# Side-chain requirements of an antibody interface with Thermus ribosomal protein L7

The target is the 50S ribosomal protein L7 from Thermus, or a domain of it. Its binding site combines a largely hydrophobic patch, a helix bearing charged residues and the loop that follows that helix toward the C-terminus. All structures and effects described here come from a structural model and, though plausible, have not been checked by experiment.

Target sequence: MAKHVPIRMCVACRKRRPKGELLRILLMPEGFRLDPTGKLPGRGAYVCPDNPECWTEKKLRRFAGARARALSEALVTLLGGTDGQNTHLPAG

Starting antibody Fv: VH: QVQLVQSGAEVKKPGASVKVSCKASGYTFTDSSIHWVRQAPGQGLEWMGGIHTRFNFIKYAPRLQDRVTMTRDTSTSTVYMELSSLRSEDTAVYYCANSQLGGFAYWGQGTTVTVSS VL: DVVMTQSPLSLPVTLGQPASISCKSSQSLVSSSGINRLNWFQQRPGQSPRRLIYEGSKRDSGVPDRFSGSGSGTDFTLKISRVEAEDVGVYYCMQSLGLTPTFGQGTRLEIK

Modelled complex:
């Protein structure tokens, strides 16, 4: 019973969930990168990958600021299934 | 090389269910979504829904959401589409497709489902 | 839902001549990063659809350069510079902006 499950907070709805249930987002100076496998280096943030309400521009504004619309569209595209894993979407 | 191989043709009676499989190879199965598109004889393409195979996010076309179920099995790299309460109007070729670059890059060979009394 | 309208629906063409197919969407298909979320597919008789064009204008792997896509926003065009016998089939546009992709009605290309 000494097993620890890392817990992270969704940046949109602020619900706390096991890290493995969340989609990782890497912040970059000029944008962001979606990290579905969680294996890329760097500091990450997390979002629910199973709740479209967490992918709205409004819910993402506090985290992403001016980049919220671009992030919302990237999440919808990746998680709705029209793009592949390695999509790089700089902030607009 | 990406391949999507579907299960064979089905003949069903009205009221029955059909479950079509789509086995993916040639890429990492959990890296993209798989979508289902059907085509009735002489008709255009109708999107039925899609499933993201890593996160299990599923979106169904509203017209079909009461009757369609999509599932995946990551251990066999296979997606399933099940359509229940079949009607003659469900007679179609059913395609699976994986998504890349904003659209359906690779398509299965199609599965003919015939619903007749 | 985003409505995709193709014209013409039937396109008889003489071999060796150009062909042009229009696709109009009920709303802009441009993402915030400037990418047109518009695809073109070819379906030869008896075959699965094959992607020709993605992102409005980019040819998919193995697609001959006589196929080209153009347009932006709501108005898109697929052109075949010189129609060959193997080009017979139905051509579909599809938008993929958002969670629910939608197809145009299809354009049947025939050799006259």
């Amino acid at each position: 019973m000494a097993k620890h499950v890392p817990i992270r907070m969704c940046v949109a709805c602020r619900k706390r969930r096991p890290k493995g249930e969340l989609l990782r987002i890497l912040l970059m100076p000029e944008g962001f990168r979606l990290d579905p496998t969680g294996k890329l280096p760097g500091r990450g943030a997390y979002v629910c990958p199973d709740n479209p309400e967490c992918w709205t521009e409004k819910k993402l504004r506090r985290f992403a600021g001016a980049r919220a619309r671009a992030l919302s569209e990237a999440l919808v595209t990746l998680l709705g299934g029209t793009d592949g894993q390695n999509t790089h979407l700089p902030a607009g | 090389q990406v391949q999507l191989v579907q299960s064979g043709a089905e003949v069903k009676k009205p009221g029955a269910s059909v479950k079509v499989s789509c086995k993916a190879s040639g890429y990492t199965f959990t890296d993209s979504s798989i979508h289902w598109v059907r085509q009735a004889p002489g008709q255009g393409l109708e999107w039925m829904g899609g499933i993201h195979t890593r996160f299990n996010f599923i979106k169904y076309a509203p017209r079909l959401q009461d009757r369609v179920t999509m599932t995946r099995d990551t251990s066999t790299s296979t997606v399933y589409m099940e359509l229940s309460s079949l009607r003659s109007e469900d007679t179609a070729v059913y395609y699976c497709a994986n998504s890349q670059l904003g659209g359906f890059a690779y398509w299965g060979q199609g599965t003919t489902v015939t619903v007749s009394s | 839902d985003v409505v995709m309208t193709q014209s013409p629906l039937s396109l008889p063409v003489t071999l060796g001549q150009p062909a042009s197919i229009s696709c109009k969407s009920s709303q802009s298909l441009v993402s915030s990063s400037g990418i047109n979320r518009l695809n073109w597919f070819q379906q030869r008789p008896g075959q699965s659809p094959r992607r020709l064009i993605y992102e409005g204008s980019k040819r998919d792997s193995g697609v001959p350069d006589r196929f080209s896509g153009s347009g932006s926003g709501t108005d898109f065009t697929l052109k075949i510079s010189r129609v060959e016998a193997e080009d017979v089939g139905v051509y579909y546009c599809m938008q993929s902006l958002g969670l629910t992709p939608t197809f145009g009605q299809g354009t049947r290309l025939e050799i006259k």

Binder residues carry the prefix HC (heavy chain) or LC (light chain), and unprefixed residues belong to the target. Numbering runs sequentially along each chain. Each mutant is made from, and compared with, the best design so far, called the incumbent.

## The heavy-chain loops and flanking light-chain contacts

The first mutant combines HC Gly103→Asn with LC Ser32→Asp, and its predicted affinity is far lower. In the incumbent, HC Gly103 in CDR-H3 forms a main-chain hydrogen bond with Thr82, while LC Ser32 in CDR-L1 rests on Ala70 and hydrogen-bonds to Glu73. The mutant has no reliable pose, but aspartate may repel Glu73 and asparagine may crowd the target loop.

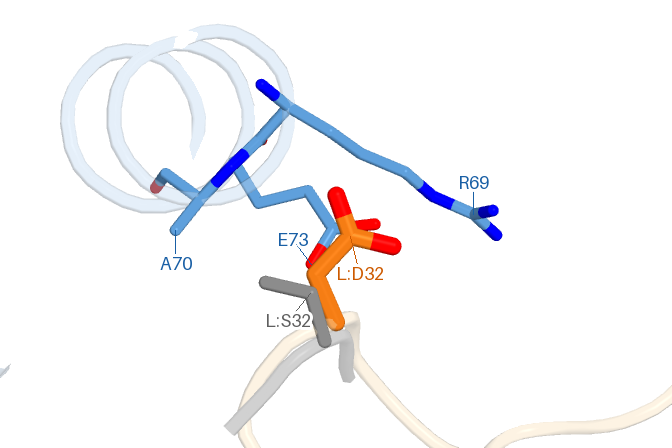
LC Ser32→Asp, overlaid on the incumbent's pose near Arg69, Ala70 and Glu73, with the old side chain gray, the new one orange and target residues blue. In every panel, a dashed line is a polar contact in that particular model; only those that persist from model to model count as bonds in the text.

Pairing HC Ser33→Trp with HC Phe57→Val lowers predicted affinity. The CDR-H1 serine lies against Gly81, and the CDR-H2 phenylalanine covers Asp50, Pro52, Trp55 and Gly80. The new contacts are uncertain, so added bulk at the first position, lost surface at the second, or both could be responsible.

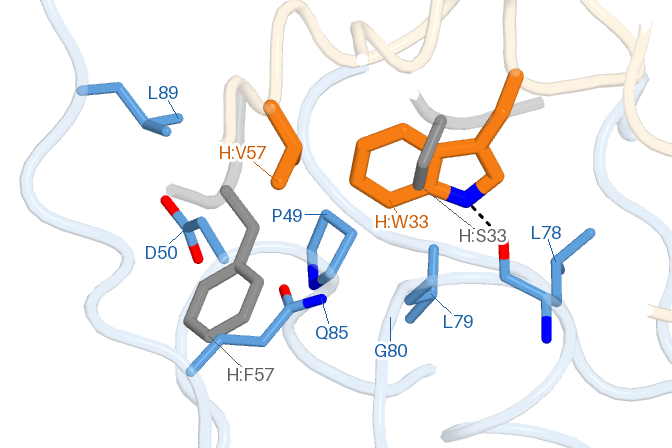
HC Phe57→Val and HC Ser33→Trp, with target residues including Pro49, Asp50, Leu79 and Gly80.

With HC Gly102→Thr and LC Leu99→Glu, predicted affinity falls steeply. The backbone of HC Gly102 hydrogen-bonds to Thr82 and Asp83, and LC Leu99 in CDR-L3 sits among Pro52, Trp55 and Val76. No dependable complex emerges. A charge is probably costly in that nonpolar setting, and a branched residue may distort CDR-H3.

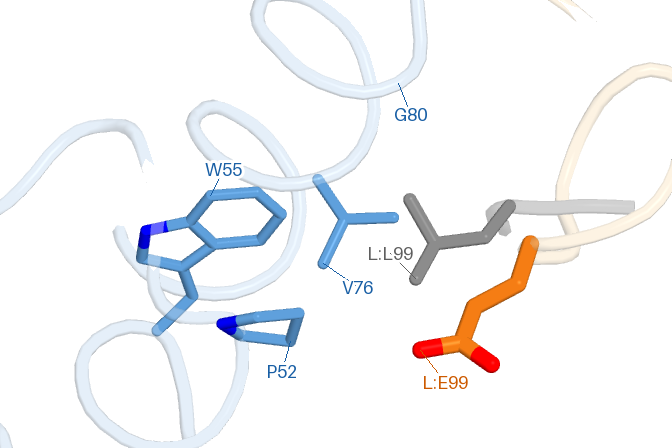
LC Leu99→Glu, overlaid on the incumbent's pose beside Pro52, Trp55, Val76 and Gly80.

HC Arg54→Pro together with LC Ser32→Arg gives much lower predicted affinity. HC Arg54 in CDR-H2 normally leans on Pro36 and Thr37. Proline would shorten that reach and constrain the backbone, while a long arginine at LC 32 may not reproduce serine's close bonds to Glu73, despite its complementary charge. Without a trustworthy pose, both explanations are conjecture.

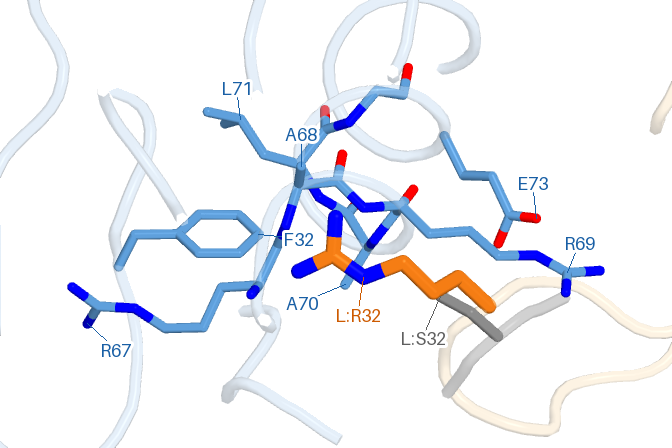
LC Ser32→Arg, overlaid on the incumbent's pose near Phe32 and the stretch from Arg67 to Glu73.

The single replacement HC Phe57→Leu leaves predicted affinity far lower. Leucine is still hydrophobic, yet the mutant cannot be placed with confidence. The surface around Pro52 and Trp55 therefore seems to need the flat face of a ring, a common partner for both proline and tryptophan.

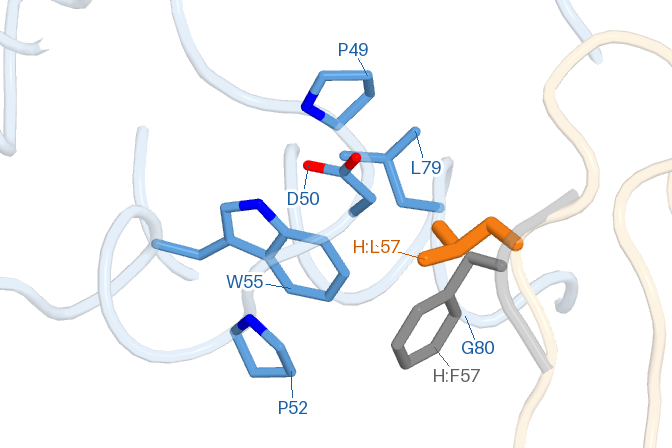
HC Phe57→Leu, overlaid on the incumbent's pose among Asp50, Pro52, Trp55 and Leu79.

For HC Gly102→Tyr with HC Gly103→Asp, predicted affinity is lower. These glycines bring the CDR-H3 backbone against Thr82 and Asp83. The mutant's geometry is unresolved, but side chains could obstruct that approach, and the new carboxylate could repel Asp83. The starting design remains the incumbent.

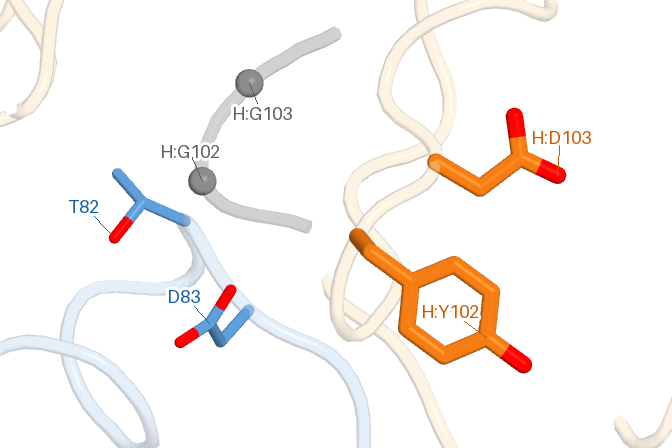
HC Gly102→Tyr and HC Gly103→Asp, overlaid on the incumbent's pose beside Thr82 and Asp83.

## The Glu73 helix and the Trp55 patch

LC Ser31→Thr yields far higher predicted affinity, and this mutant becomes the incumbent. Serine and threonine alike only graze Glu73, so the contacts do not explain the gain. The branched side chain may steady CDR-L1 next to LC Ser32.

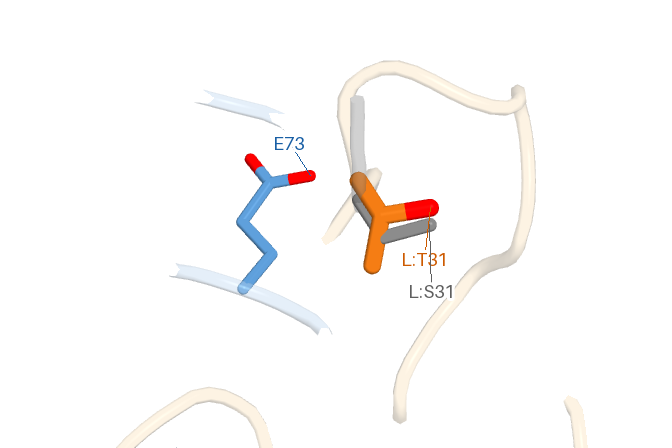
LC Ser31→Thr beside Glu73.

On this background, HC Phe57→Trp sharply lowers predicted affinity. Phenylalanine fits against Asp50, Pro52, Trp55 and Gly80, whereas the tryptophan mutant finds no convincing arrangement. Taken with the leucine result, this suggests that ring size matters as well as aromatic character.

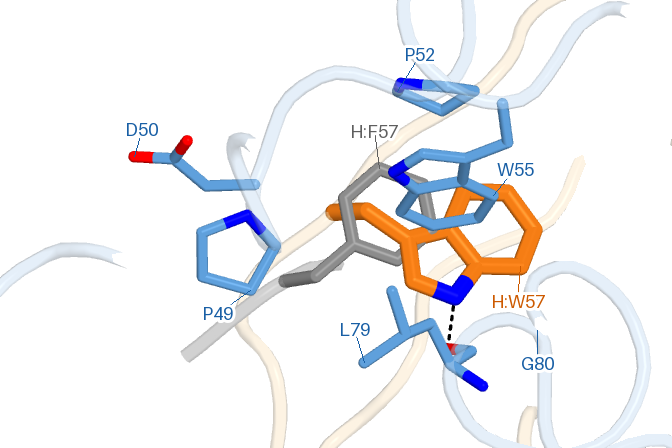
HC Phe57→Trp among Pro49, Asp50, Pro52, Trp55, Leu79 and Gly80.

## The Thr82 loop and the surface around Leu79

LC Ser96→Thr leaves predicted affinity essentially unchanged. Either residue at this CDR-L3 position rests against Thr82, and the extra methyl group adds no evident interaction. The incumbent is retained.

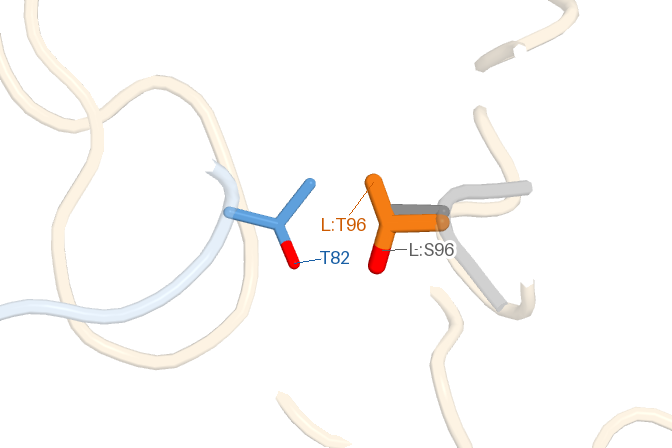
LC Ser96→Thr beside Thr82.

When LC Arg37→Lys accompanies LC Pro101→His, predicted affinity is higher, and both are carried forward. LC Arg37 in CDR-L1, salt-bridged to Asp83 in the starting design, only brushes Asp83 and Thr77 in the incumbent; lysine instead hydrogen-bonds to Thr77. In CDR-L3, histidine keeps proline's faint contact with Thr82 and just reaches Gly80. Elsewhere, HC Ser99 settles against Gly81, while HC Phe57 loses Gly80 and HC Gly102 loses its main-chain bond to Thr82. The lysine's new bond may contribute, but the replacements cannot be credited separately.

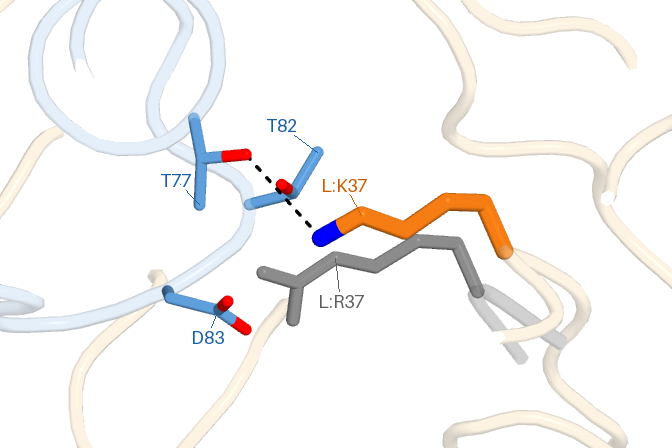
LC Arg37→Lys with Thr77, Thr82 and Asp83.

Combining HC Phe57→Tyr with LC Ser96→Thr raises predicted affinity and establishes a new incumbent. Tyrosine preserves the ring contacts with Asp50, Pro52 and Trp55 and adds Leu79. LC Thr96 stays against Thr82 and now bonds to it through its own backbone. HC His35 gains close contact with Gly81, although the hydrogen bonds from HC Ser99 to Gly81 and from LC Lys37 to Thr77 disappear. The earlier neutrality of LC Thr96 hints at a role for tyrosine, but the background has since changed.

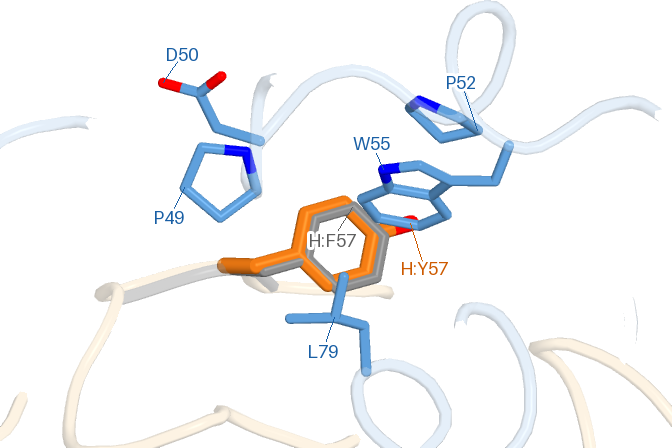
HC Phe57→Tyr among Pro49, Asp50, Pro52, Trp55 and Leu79.

After HC Phe55→Val, predicted affinity is much lower. This CDR-H2 phenylalanine spans Leu23, Pro36, Pro49 and Leu79, of which valine reaches only Pro49. The smaller side chain probably leaves a hydrophobic hollow unfilled.

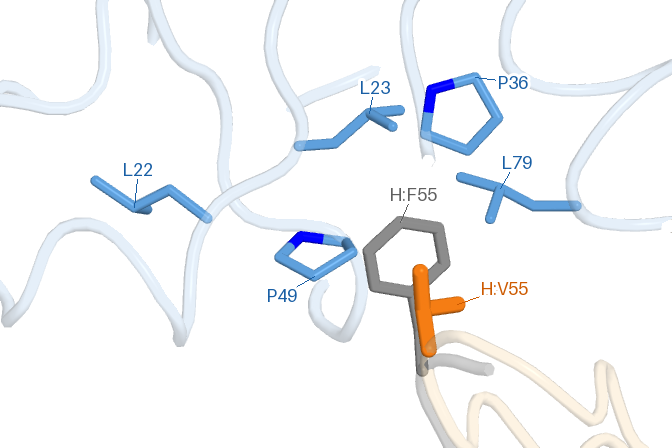
HC Phe55→Val with Leu22, Leu23, Pro36, Pro49 and Leu79.

A mutant carrying LC Gly98→Val and LC His101→Lys has about the same predicted affinity and is not kept. In CDR-L3, glycine skims Val76 and Gly80, and valine skims only Val76. Lysine preserves the hydrogen bond that histidine now makes to the Gly80 backbone, but gives up the contact with Thr82. HC Ser33 regains Gly81 and LC Lys37 bonds again to Thr77, while HC Tyr57 loses Leu79 and LC Thr96 loses its bond to Thr82. These shifts may roughly cancel.

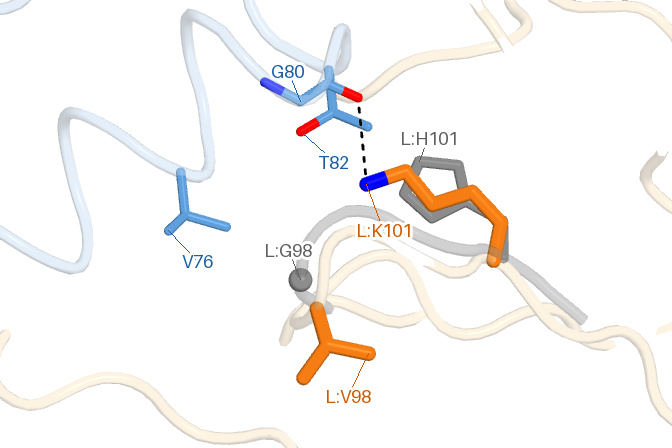
LC His101→Lys and LC Gly98→Val with Val76, Gly80 and Thr82.

## CDR-H3 and the contacts on either side

Introducing HC Gly103→His and LC Ser32→Tyr makes predicted affinity far lower. In the incumbent, the glycine lightly touches Gly81 and Thr82, and the serine lies against Arg69 while hydrogen-bonding to Glu73. The mutant's placement is unreliable, but one or both positions may lack room for a ring.

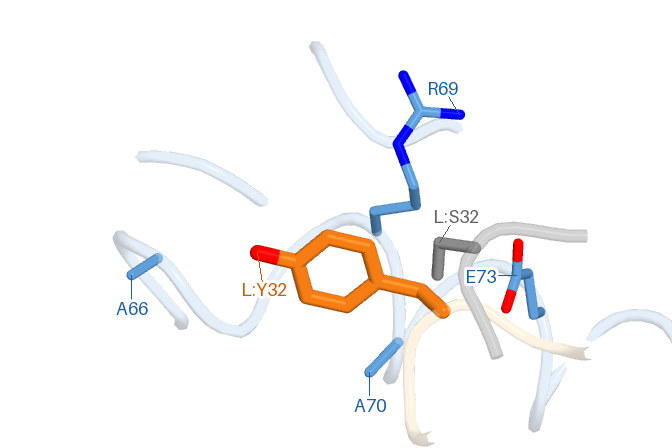
LC Ser32→Tyr near Ala66, Arg69, Ala70 and Glu73.

HC Tyr57→Phe with HC Ser99→Gly holds predicted affinity about level, so the incumbent stands. Phenylalanine meets the same residues as tyrosine, including Leu79, which suggests that the hydroxyl is dispensable. In CDR-H3, glycine trades serine's firm contact with Gly81 for glancing ones from Gly81 to Gly84. HC Ser33 picks up Gly81, while Thr82 loses its bond with LC Thr96 and its packing against LC His101.

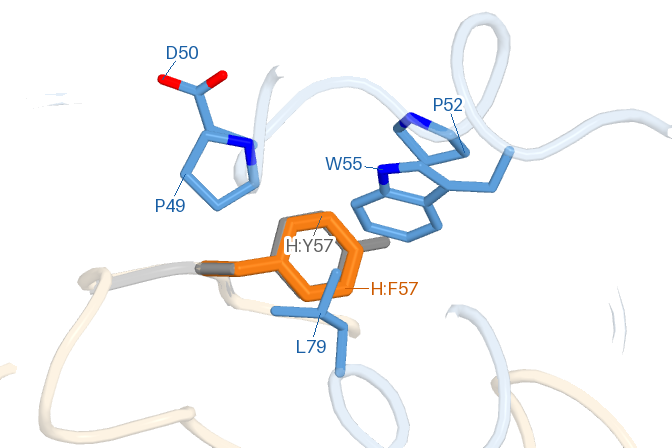
HC Tyr57→Phe among Pro49, Asp50, Pro52, Trp55 and Leu79.

## The interface as a whole

The best design carries HC Phe57→Tyr, LC Ser31→Thr, LC Arg37→Lys, LC Ser96→Thr and LC Pro101→His. Its predicted affinity is far higher than that of the starting design, and its interface is modelled with confidence.

Final sequence: VH: QVQLVQSGAEVKKPGASVKVSCKASGYTFTDSSIHWVRQAPGQGLEWMGGIHTRFNYIKYAPRLQDRVTMTRDTSTSTVYMELSSLRSEDTAVYYCANSQLGGFAYWGQGTTVTVSS VL: DVVMTQSPLSLPVTLGQPASISCKSSQSLVTSSGINKLNWFQQRPGQSPRRLIYEGSKRDSGVPDRFSGSGSGTDFTLKISRVEAEDVGVYYCMQTLGLTHTFGQGTRLEIK

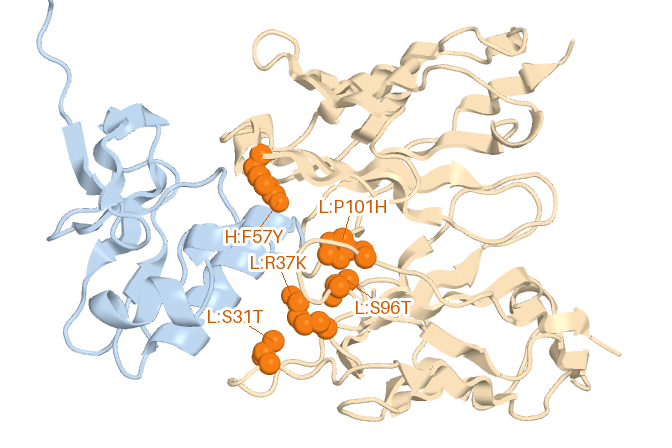
The whole final complex, with the target pale blue, the binder pale orange and side chains that differ from the start as orange spheres.

The predictions favor aromatic rings in CDR-H2 over the hydrophobic patch: phenylalanine at HC 55, and phenylalanine or tyrosine at HC 57. HC His52, HC Arg54 and LC Leu99 complete the surrounding packing. Along the helix, they favor threonine at LC 31 beside a serine at LC 32 that bonds to Glu73. The stretch from Gly80 to Thr82 is held by hydrogen bonds from HC His35, LC Lys37, LC Thr96 and LC His101, with some apparent latitude at LC 96, LC 98, LC 101 and HC 99.

The clearest choices to avoid are valine at HC 55 and leucine or tryptophan at HC 57. On the less direct evidence of paired replacements, the predictions also favor keeping glycine at HC 102 and HC 103, and avoiding bulk at HC 33, proline at HC 54, an acidic residue at LC 99 and large or charged side chains at LC 32.